The target is cobalt-precorrin-2 C(20)-methyltransferase from Eubacteriales, possibly a single domain of it.

Target sequence: MRGKIYGIGVGPGDPELMTLKAVRLIREADVIAIPGKDRESCTAYQIASGAVPEIKDKEIIPVVFPMTKNETVLRESHEAAVQSLTALMDQGKTIAFLTLGDVTIYSTYGYVHQKLLSLGYESILVNGVPSFCAAAAKLGISLGEKAEAIHILPGSYPVADGLELPGTKILMKSGKKIGDVKRELMERELPAWMVENCGMDGERLFESASEIAEDAGYYSLIIAKDREEQ

Starting binder sequence: MRRRSSDQVEFLEDYFKGNFDPSFYDPETVHQELKNSDFYIEALEEYIEERDVDDEEREELEEMIDKLKDGDLDPDELEDLLSDFYRR

Structure prediction before any mutation:
């Protein structure tokens, strides 16, 4: 019989934010699939190893995605990833594919998942704590109160348009745009927060637009709210 | 198919100029490469070959490359230098 695959969200950093289901499925898996070249540099693996030490004894298969905008190359890499996974599943192996945060939010696994389903393989999504939920808790703020809308905006979303949206604005992966975002937040006088490396080494918390460090790394997240009435 | 080194130069420019679109990239891969001296060495050498950099820019980039090769500059320090380089 064919094996199955679990796309597993491991949460954003803190191993104690892994779900009981994620921990169990990783322990039960025959093979751990990781995004990237090796386990030493894989953030998702390092998080999982903090909660499931026995993961180090598992068979590991790296699944590398190319750094390219070429849609043909991206599609081919997704097909190659699927082929390597289905080869193991045809042997009856159960695979745990590790994903940062929650597997349903901007994850590369989403493309692999849809392809596996189209080929008749069993792929199951397993939730993880999203980075913005962990960040809000670390900051001690609510993402939404009363009738506030919550907007989750990818890094490619135009900053000015995003900041016009009513309610809470979560700006994911701002990267080197942090300086531009900071200037827009200050110009609009919006309450804002930033968390860098939530739950990981090098975590930094910023509680106003003016405090935001422009040198923040790749794993940074900005939360903005509507201008205060008072 | 496009050569891998050309893709590295495009990524470098997009990331440091603030034109980065994360929908094209796996976040773990990006995180890993941003800490990889060999990635930067290859990308910067190709940048010099593919772009019309002036003499001052060339010297600045070549100094970064030499320091990366010698282990006198780590990727975190390089990010600051490249942010300044591309900001102009």
């Amino acid at each position: 019989m064919r094996g199955k695959i679990y796309g597993i969200g491991v949460g954003p950093g803190d191993p104690e934010l892994m779900t009981l289901k994620a921990v169990r499925l990783i322990r039960e898996a025959d093979v751990i699939a990781i995004p990237g070249k090796d386990r030493e540099s894989c953030t998702a693996y390092q998080i999982a190893s903090g909660a499931v030490p026995e993961i180090k004894d598992k068979e590991i298969i790296p699944v590398v995605f190319p750094m390219t905008k070429n849609e043909t190359v991206l599609r081919e890499s997704h097909e190659a990833a699927v082929q390597s996974l289905t080869a193991l599943m045809d042997q009856g192996k159960t695979i745990a594919f590790l994903t940062l945060g929650d597997v349903t939010i901007y994850s590369t696994y989403g493309y692999v998942h849809q392809k596996l389903l189209s080929l008749g393989y069993e792929s199951i999504l397993v939730n993880g704590v999203p980075s913005f939920c962990a960040a809000a808790a670390k900051l001690g703020i609510s993402l939404g109160e009363k009738a506030e809308a919550i907007h989750i905006l990818p890094g490619s979303y135009p900053v000015a348009d995003g900041l016009e949206l009513p309610g809470t604005k979560i700006l994911m992966k701002s990267g080197k745009k942090i300086g531009d975002v900071k200037r827009e937040l200050m110009e609009r006088e919006l309450p804002a927060w930033m968390v860098e490396n939530c739950g990981m080494d090098g975590e930094r918390l910023f509680e106003s637009a003016s405090e935001i460090a422009e040198d923040a790394g790749y794993y940074s997240l900005i939360i903005a709210k509507d201008r205060e009435e008072q | 198919m496009r050569r891998r080194s050309s893709d590295q130069v495009e990524f470098l420019e997009d990331y440091f100029k603030g034109n980065f679109d994360p929908s094209f990239y796996d976040p773990e891969t990006v995180h890993q490469e941003l800490k990889n001296s060999d990635f930067y060495i290859e990308a910067l050498e190709e940048y010099i070959e593919e772009r019309d950099v002036d003499d001052e820019e060339r010297e600045e980039l070549e100094e970064m490359i030499d320091k990366l090769k010698d282990g006198d500059l780590d990727p975190d320090e390089l990010e600051d230098l490249l942010s300044d380089f591309y900001r102009r």

Nothing here was measured: every structure and every effect on binding is a computed prediction.

## Variant 1: E28Y and H31F

I'd call the binder substitutions E28Y and H31F a predicted loser against the baseline, the best design so far, which here was the starting binder. In helix 2, E28 had rested against target P35, C42, T43 and L100 and hydrogen-bonded to T43 and the A44 backbone, while H31 lay against target Y219. The variant could not be placed reliably, so its contacts were unknown. Backbone NH groups suit a carboxylate, and a bulky tyrosine may have been a poor stand-in, though H31F could also have contributed. Neither substitution was kept.

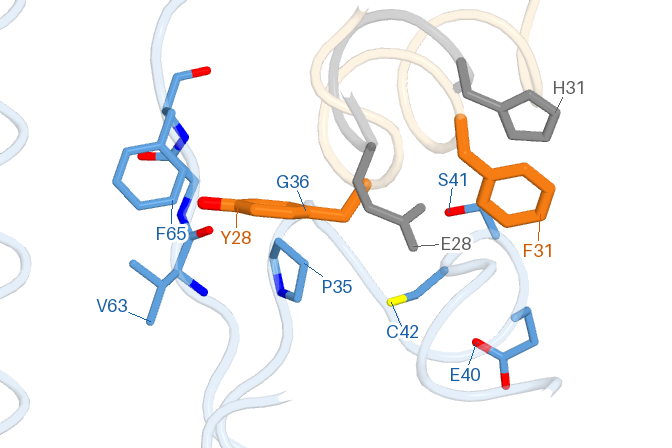
E28Y and H31F laid onto the earlier design's pose near target P35, S41, C42 and F65, with old side chains gray, new ones orange and target residues blue. Here and below, any dashes link polar atoms that lie close in one sampled model; the text follows the consensus of the predictions, so the two can differ.

## Variant 2: F24Y and D80N

The binder bearing F24Y and D80N was predicted to stick to the target better than the baseline. Binder loop residue 24 lay against target K69 with either ring. In helix 5, D80 had made no lasting contact, and N80 only grazed target D215. Elsewhere, binder H31 gained contact with target Y218, while binder E10, D21 and E28 lost contact with target K69, S156 and L100, respectively. Removing a negative charge near D215 may have eased repulsion, but the contacts did not clearly explain the gain. Both substitutions entered the baseline.

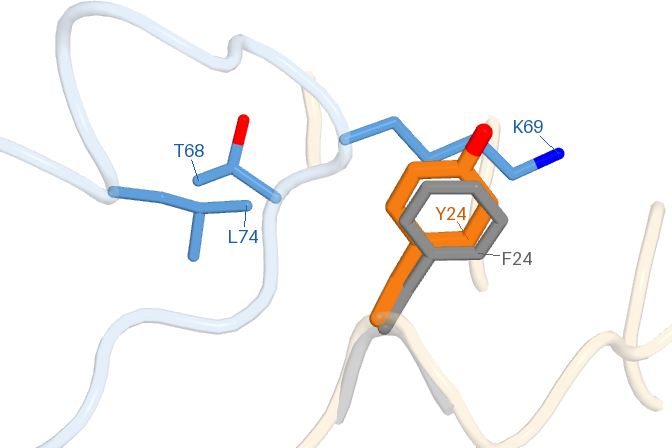
F24Y beside target T68, K69 and L74.

## Variant 3: F11Y and D21Y

The combined F11Y and D21Y change hurt predicted binding badly. Binder F11, in helix 1, had leaned on target M67, and loop residue D21 had only brushed target S156. No trustworthy complex emerged for the variant. A hydroxyl may have been unwelcome beside the nonpolar methionine, or a large ring may have disturbed the loop. The baseline stood.

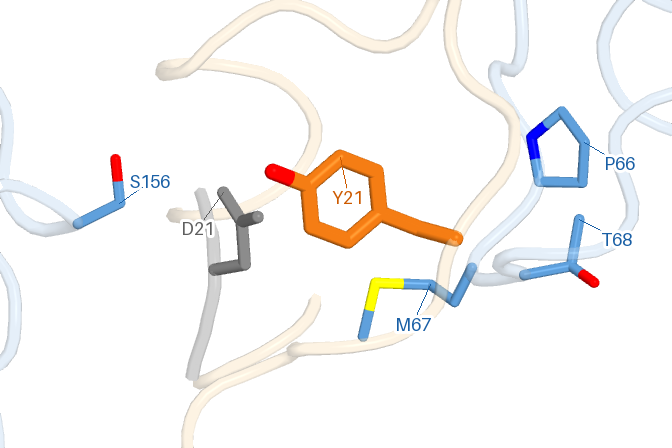
D21Y laid onto the earlier design's pose, with target P66, M67, T68 and S156.

## Variant 4: E33K and R87P

For the binder in complex with the target, E33K with R87P was predicted to be strongly affinity-reducing. Binder E33, in helix 2, had formed a salt bridge with target K37 and touched M67. R87, at the end of helix 5, had lightly contacted target K176 and E214. The variant's position on the target was uncertain. Lysine would put like charges where the salt bridge had been, and proline could fray the helix, so either might have been responsible. Both were dropped.

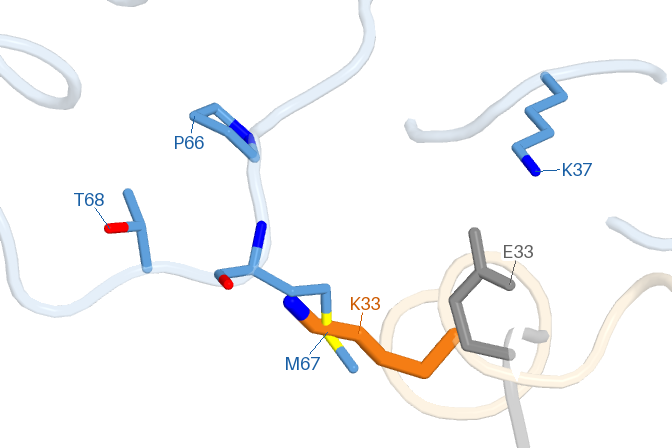
E33K laid onto the earlier design's pose, near target K37 and M67.

## Variant 5: D14E and D21Q

I'd call D14E with D21Q a heavy loser for predicted binding. Binder D14, in helix 1, had made a salt bridge with target K69, whereas D21 sat at the fringe, near target S156. No dependable pose was found. Glutamate kept the charge but added length, which may have misaligned the salt bridge. Alternatively, since both replacements of D21 had accompanied large losses, that aspartate may have helped shape the binder loop. The baseline was unchanged.

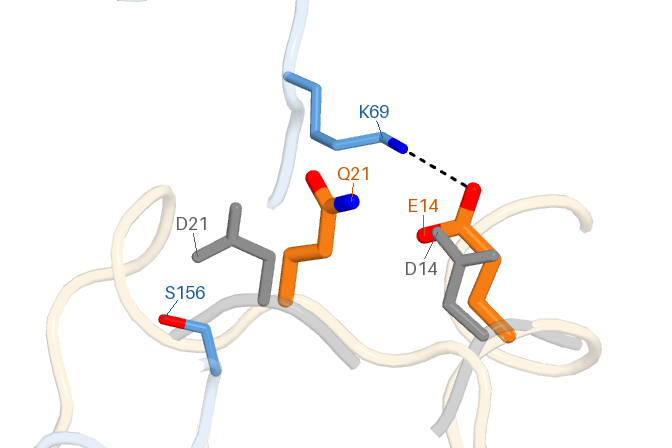
D14E and D21Q with target K69 and S156.

## Variant 6: F11W and V30M

The binder bearing F11W and V30M was expected to stick far worse than the baseline. Binder F11 had met target M67, and V30, in helix 2, had met target Y218. The variant did not settle into a credible complex. Both replacements were hydrophobic but larger, so crowding was a plausible cause, although neither was tested alone. They were not carried forward.

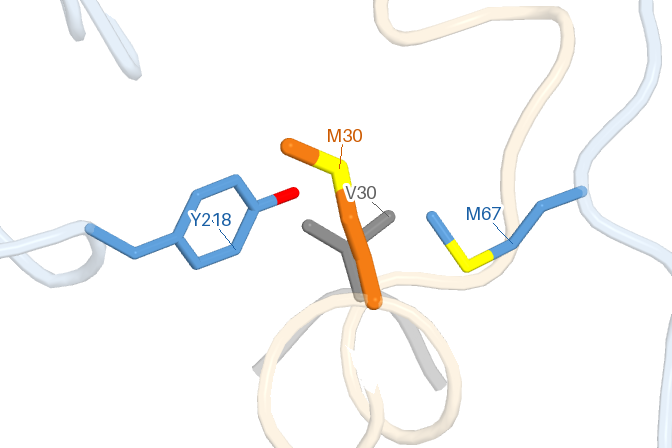
V30M near target M67 and Y218.

## Variant 7: D26S and E33S

The D26S and E33S change greatly hurt binding in the prediction. Binder D26, in the loop just before helix 2, had nestled against target F65 and T108 and hydrogen-bonded to T108. E33 had reached target K37 and M67. New contacts could not be assigned with confidence. Serine can hydrogen-bond, but it probably lacked the reach or charge needed at one or both sites. Both acidic residues stayed.

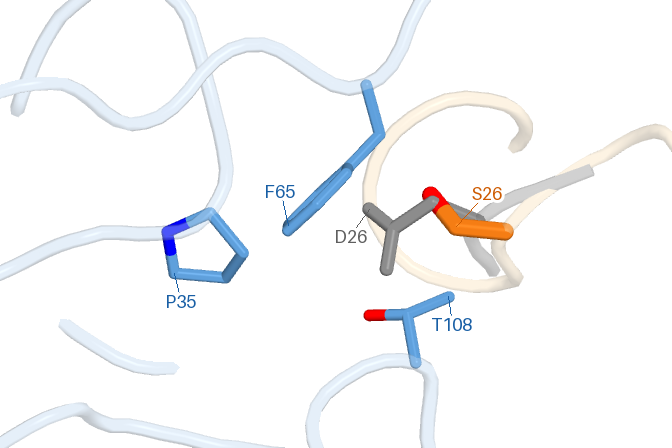
D26S with target P35, F65 and T108.

## Variant 8: D7E and E28D

In the modelled complex, D7E with E28D was affinity-reducing. In binder helix 1, E7 still touched target T68 but lost the hydrogen bond that D7 had made to it. Binder D28 remained against target P35, C42 and T43 and still bonded to the A44 backbone, but no longer to the backbone or side chain of T43.

Nearby, binder Q32 traded a hydrogen bond to the target P35 backbone for one to S41. Binder S83 lost its bond to target K176 and H31 left target Y218, although binder D21 and P22 gained loop contacts. Both substitutions conserved charge, which suggested that side-chain length mattered for hydrogen-bond geometry. Neither was retained.

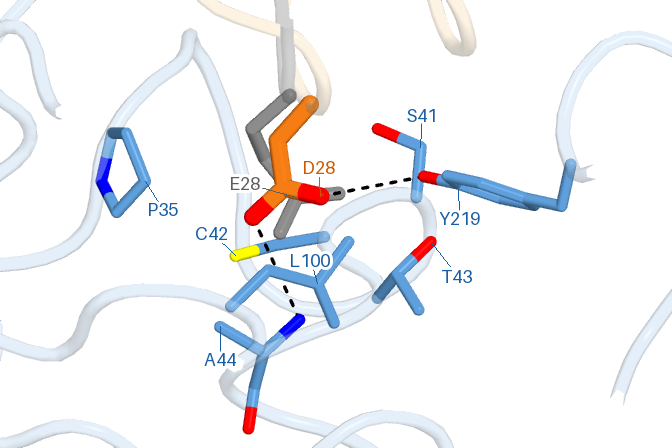
E28D among target P35, C42, T43 and A44.

## Variant 9: F11M and Y15D

I'd call F11M with Y15D a major loser for modelled binding. In binder helix 1, F11 had covered target M67 and Y15 had lain along target K176. The variant gave no convincing binding arrangement. Aspartate might in principle pair with lysine, but it could not supply a ring's broad surface, and neither could methionine. Every replacement of F11 had now come with a large loss, hinting at a close fit for phenylalanine, though always alongside another substitution. The baseline held.

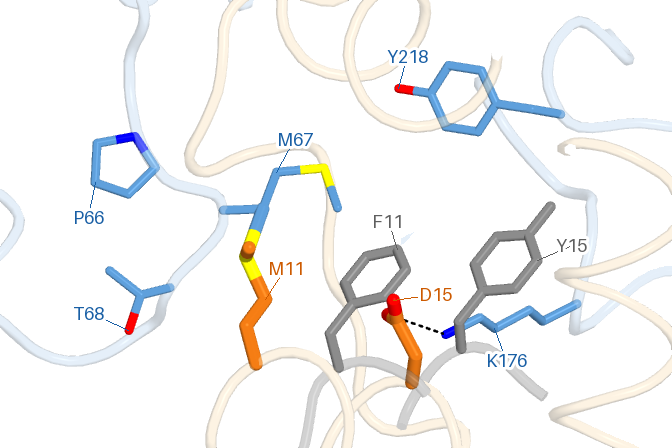
Y15D and F11M with target M67, K176 and Y218.

## Variant 10: E28N and E33A

The binder bearing E28N and E33A was computed to stick much worse than the baseline. Binder E28 had hydrogen-bonded to target T43 and A44, and E33 had paired with target K37. The resulting complex was too uncertain to read. Asparagine was shorter and neutral, and alanine could form no salt bridge. Together with the earlier variants, this suggested that glutamate suited both positions, without isolating either. Both substitutions were discarded.

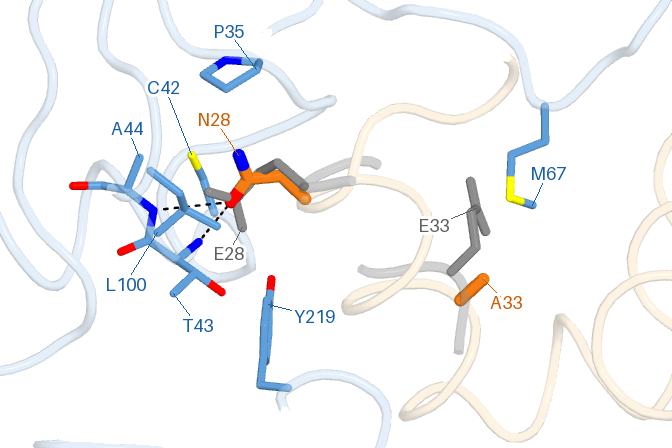
E28N and E33A near target C42, T43, A44 and M67.

## Variant 11: F20L and P27E

The F20L and P27E change helped predicted binding. At the start of binder helix 2, P27 had contacted only target Y218. E27 kept that contact, reached target L100, K173 and Y219, and formed a salt bridge with K173. In the binder loop, F20 had pressed against Y218, whereas L20 only skimmed it and target G155 and S156. Binder P22 gained contact with target Y106 and P154, while binder Y25 lost target T68.

Glutamate plausibly suited this site because its methylenes could lie against nonpolar surfaces while its carboxylate met the lysine. Its share of the gain could not be separated from that of L20. Both joined the baseline.

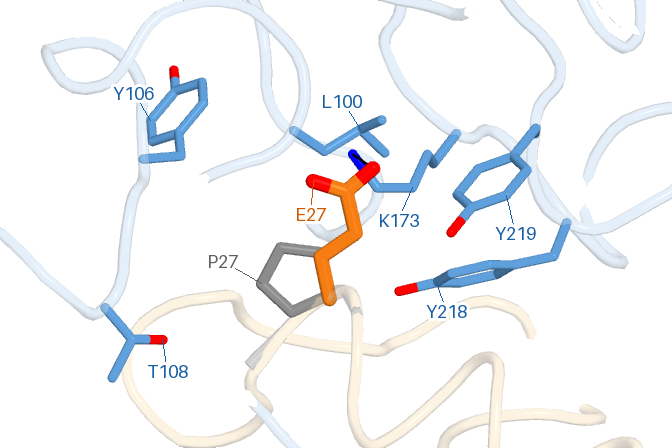
P27E among target L100, K173, Y218 and Y219.

## Variant 12: S23A and H31G

For the bound complex, S23A with H31G was predicted to be affinity-enhancing. Binder loop residue 23 made only glancing contact with target L74 and Y111, before and after. In the baseline, binder H31 had hydrogen-bonded to target T43 and rested against Y218 and Y219, whereas G31 hardly reached the two tyrosines.

However, binder Y15 gained contact with target Y218 and a hydrogen bond to its backbone, and the binder E27 backbone also bonded to Y218. E27 lost target Y219, and binder Q32 lost a bond to the target K37 backbone. Removing the side chain at 31 may have let the binder settle around Y218, consistent with the loss seen in the variant carrying bulky F31, though S23A may have contributed. Both were carried forward.

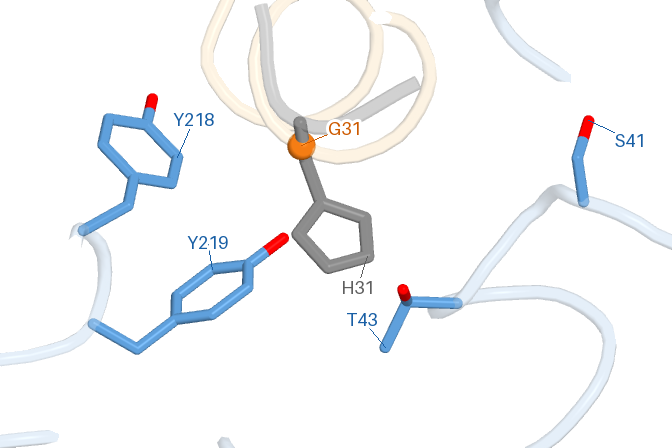
H31G near target T43, Y218 and Y219.

## Variant 13: R2S and E10D

I'd call R2S with E10D neutral for predicted binding. Binder residue 2, in the N-terminal loop, had no persistent target contact in either form. In helix 1, E10 had just reached target K69, and the shorter D10 did not. Binder Y25 also lost contact with K69. Both substituted positions appeared peripheral, and the baseline was kept.

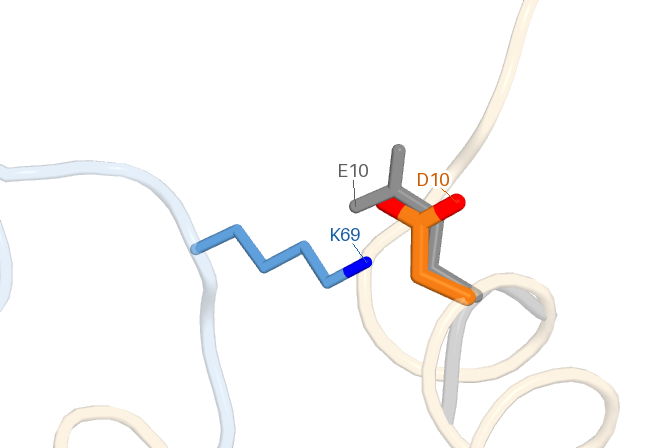
E10D near target K69.

## Variant 14: N19K and S83A

The binder bearing N19K and S83A was predicted to stick about as well as the baseline. Binder loop residue N19 had brushed target S156 and K177, and K19 brushed only S156. In helix 5, S83 had hydrogen-bonded to target K176, which A83 scarcely touched. That bond seemed dispensable, perhaps because binder E79 also paired with K176. Neither substitution was adopted.

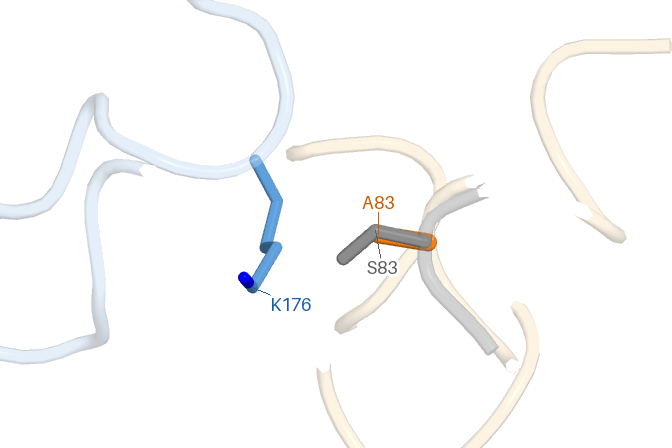
S83A beside target K176.

## Variant 15: E10D and T29I

The E10D and T29I change was neutral for computed binding. Binder residue 10 remained marginally in touch with target K69. In helix 2, T29 had contacted target M67, and the more hydrophobic I29 added P35. Binder Y24 and E27 gained contact with target T68 and Y219, respectively. Against this, binder Y15 lost its hydrogen bond to the target Y218 backbone, and binder Y25 and D26 lost target K69 and F65. The gains and losses may have cancelled, and the baseline remained.

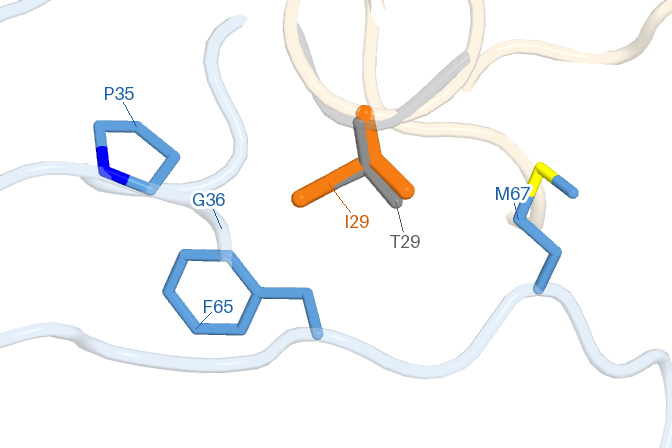
T29I near target P35, F65 and M67.

## The resulting design

The best design was variant 12, carrying F20L, S23A, F24Y, P27E, H31G and D80N. It was predicted to bind far better than the starting binder, with a confidently modelled interface.

Final binder sequence: MRRRSSDQVEFLEDYFKGNLDPAYYDEETVGQELKNSDFYIEALEEYIEERDVDDEEREELEEMIDKLKDGDLDPDELENLLSDFYRR

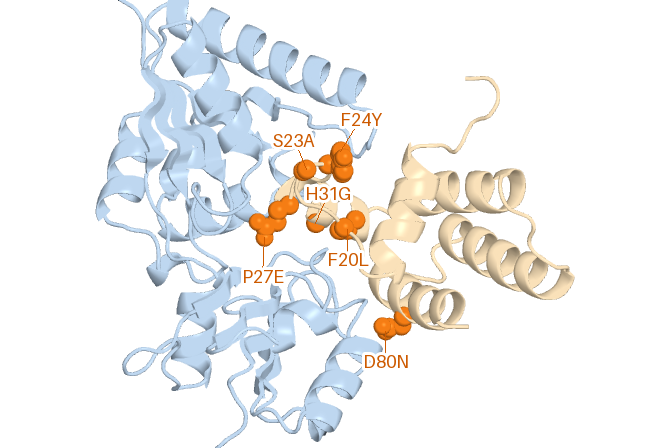
The whole final complex, with the target pale blue, the binder pale orange and side chains that differ from the start as orange spheres.

## What the predictions favored

The predictions favored an acidic run at the entrance to binder helix 2: D26 bonding to target T108, E27 pairing with target K173, and E28 reaching the target T43 and A44 backbone. Binder Q32 added hydrogen bonds to target P35 and S41. Further out, they favored keeping binder D7 at target T68, D14 at target K69, and E33, although its salt bridge to target K37 was absent from the final model.

Two target side chains anchored the nonpolar contacts. M67 was surrounded by binder F11, Y25, T29, V30, E33 and F39, and Y218 by binder Y15, L20, E27, V30 and L34. The favored design had glycine at binder position 31 and a tyrosine at 24, which lay against target K69 and L74 and hydrogen-bonded to E71. Binder Y15, F16 and E79 engaged target K176, while binder positions 2, 10, 19 and 83 appeared tolerant.

The predictions argued against replacing binder F11, D21, E28 or E33, adding bulk at 30 or 31, and assuming that aspartate and glutamate were interchangeable at hydrogen-bonding or salt-bridging positions. Because every variant carried two substitutions, these preferences for individual positions remained inferences.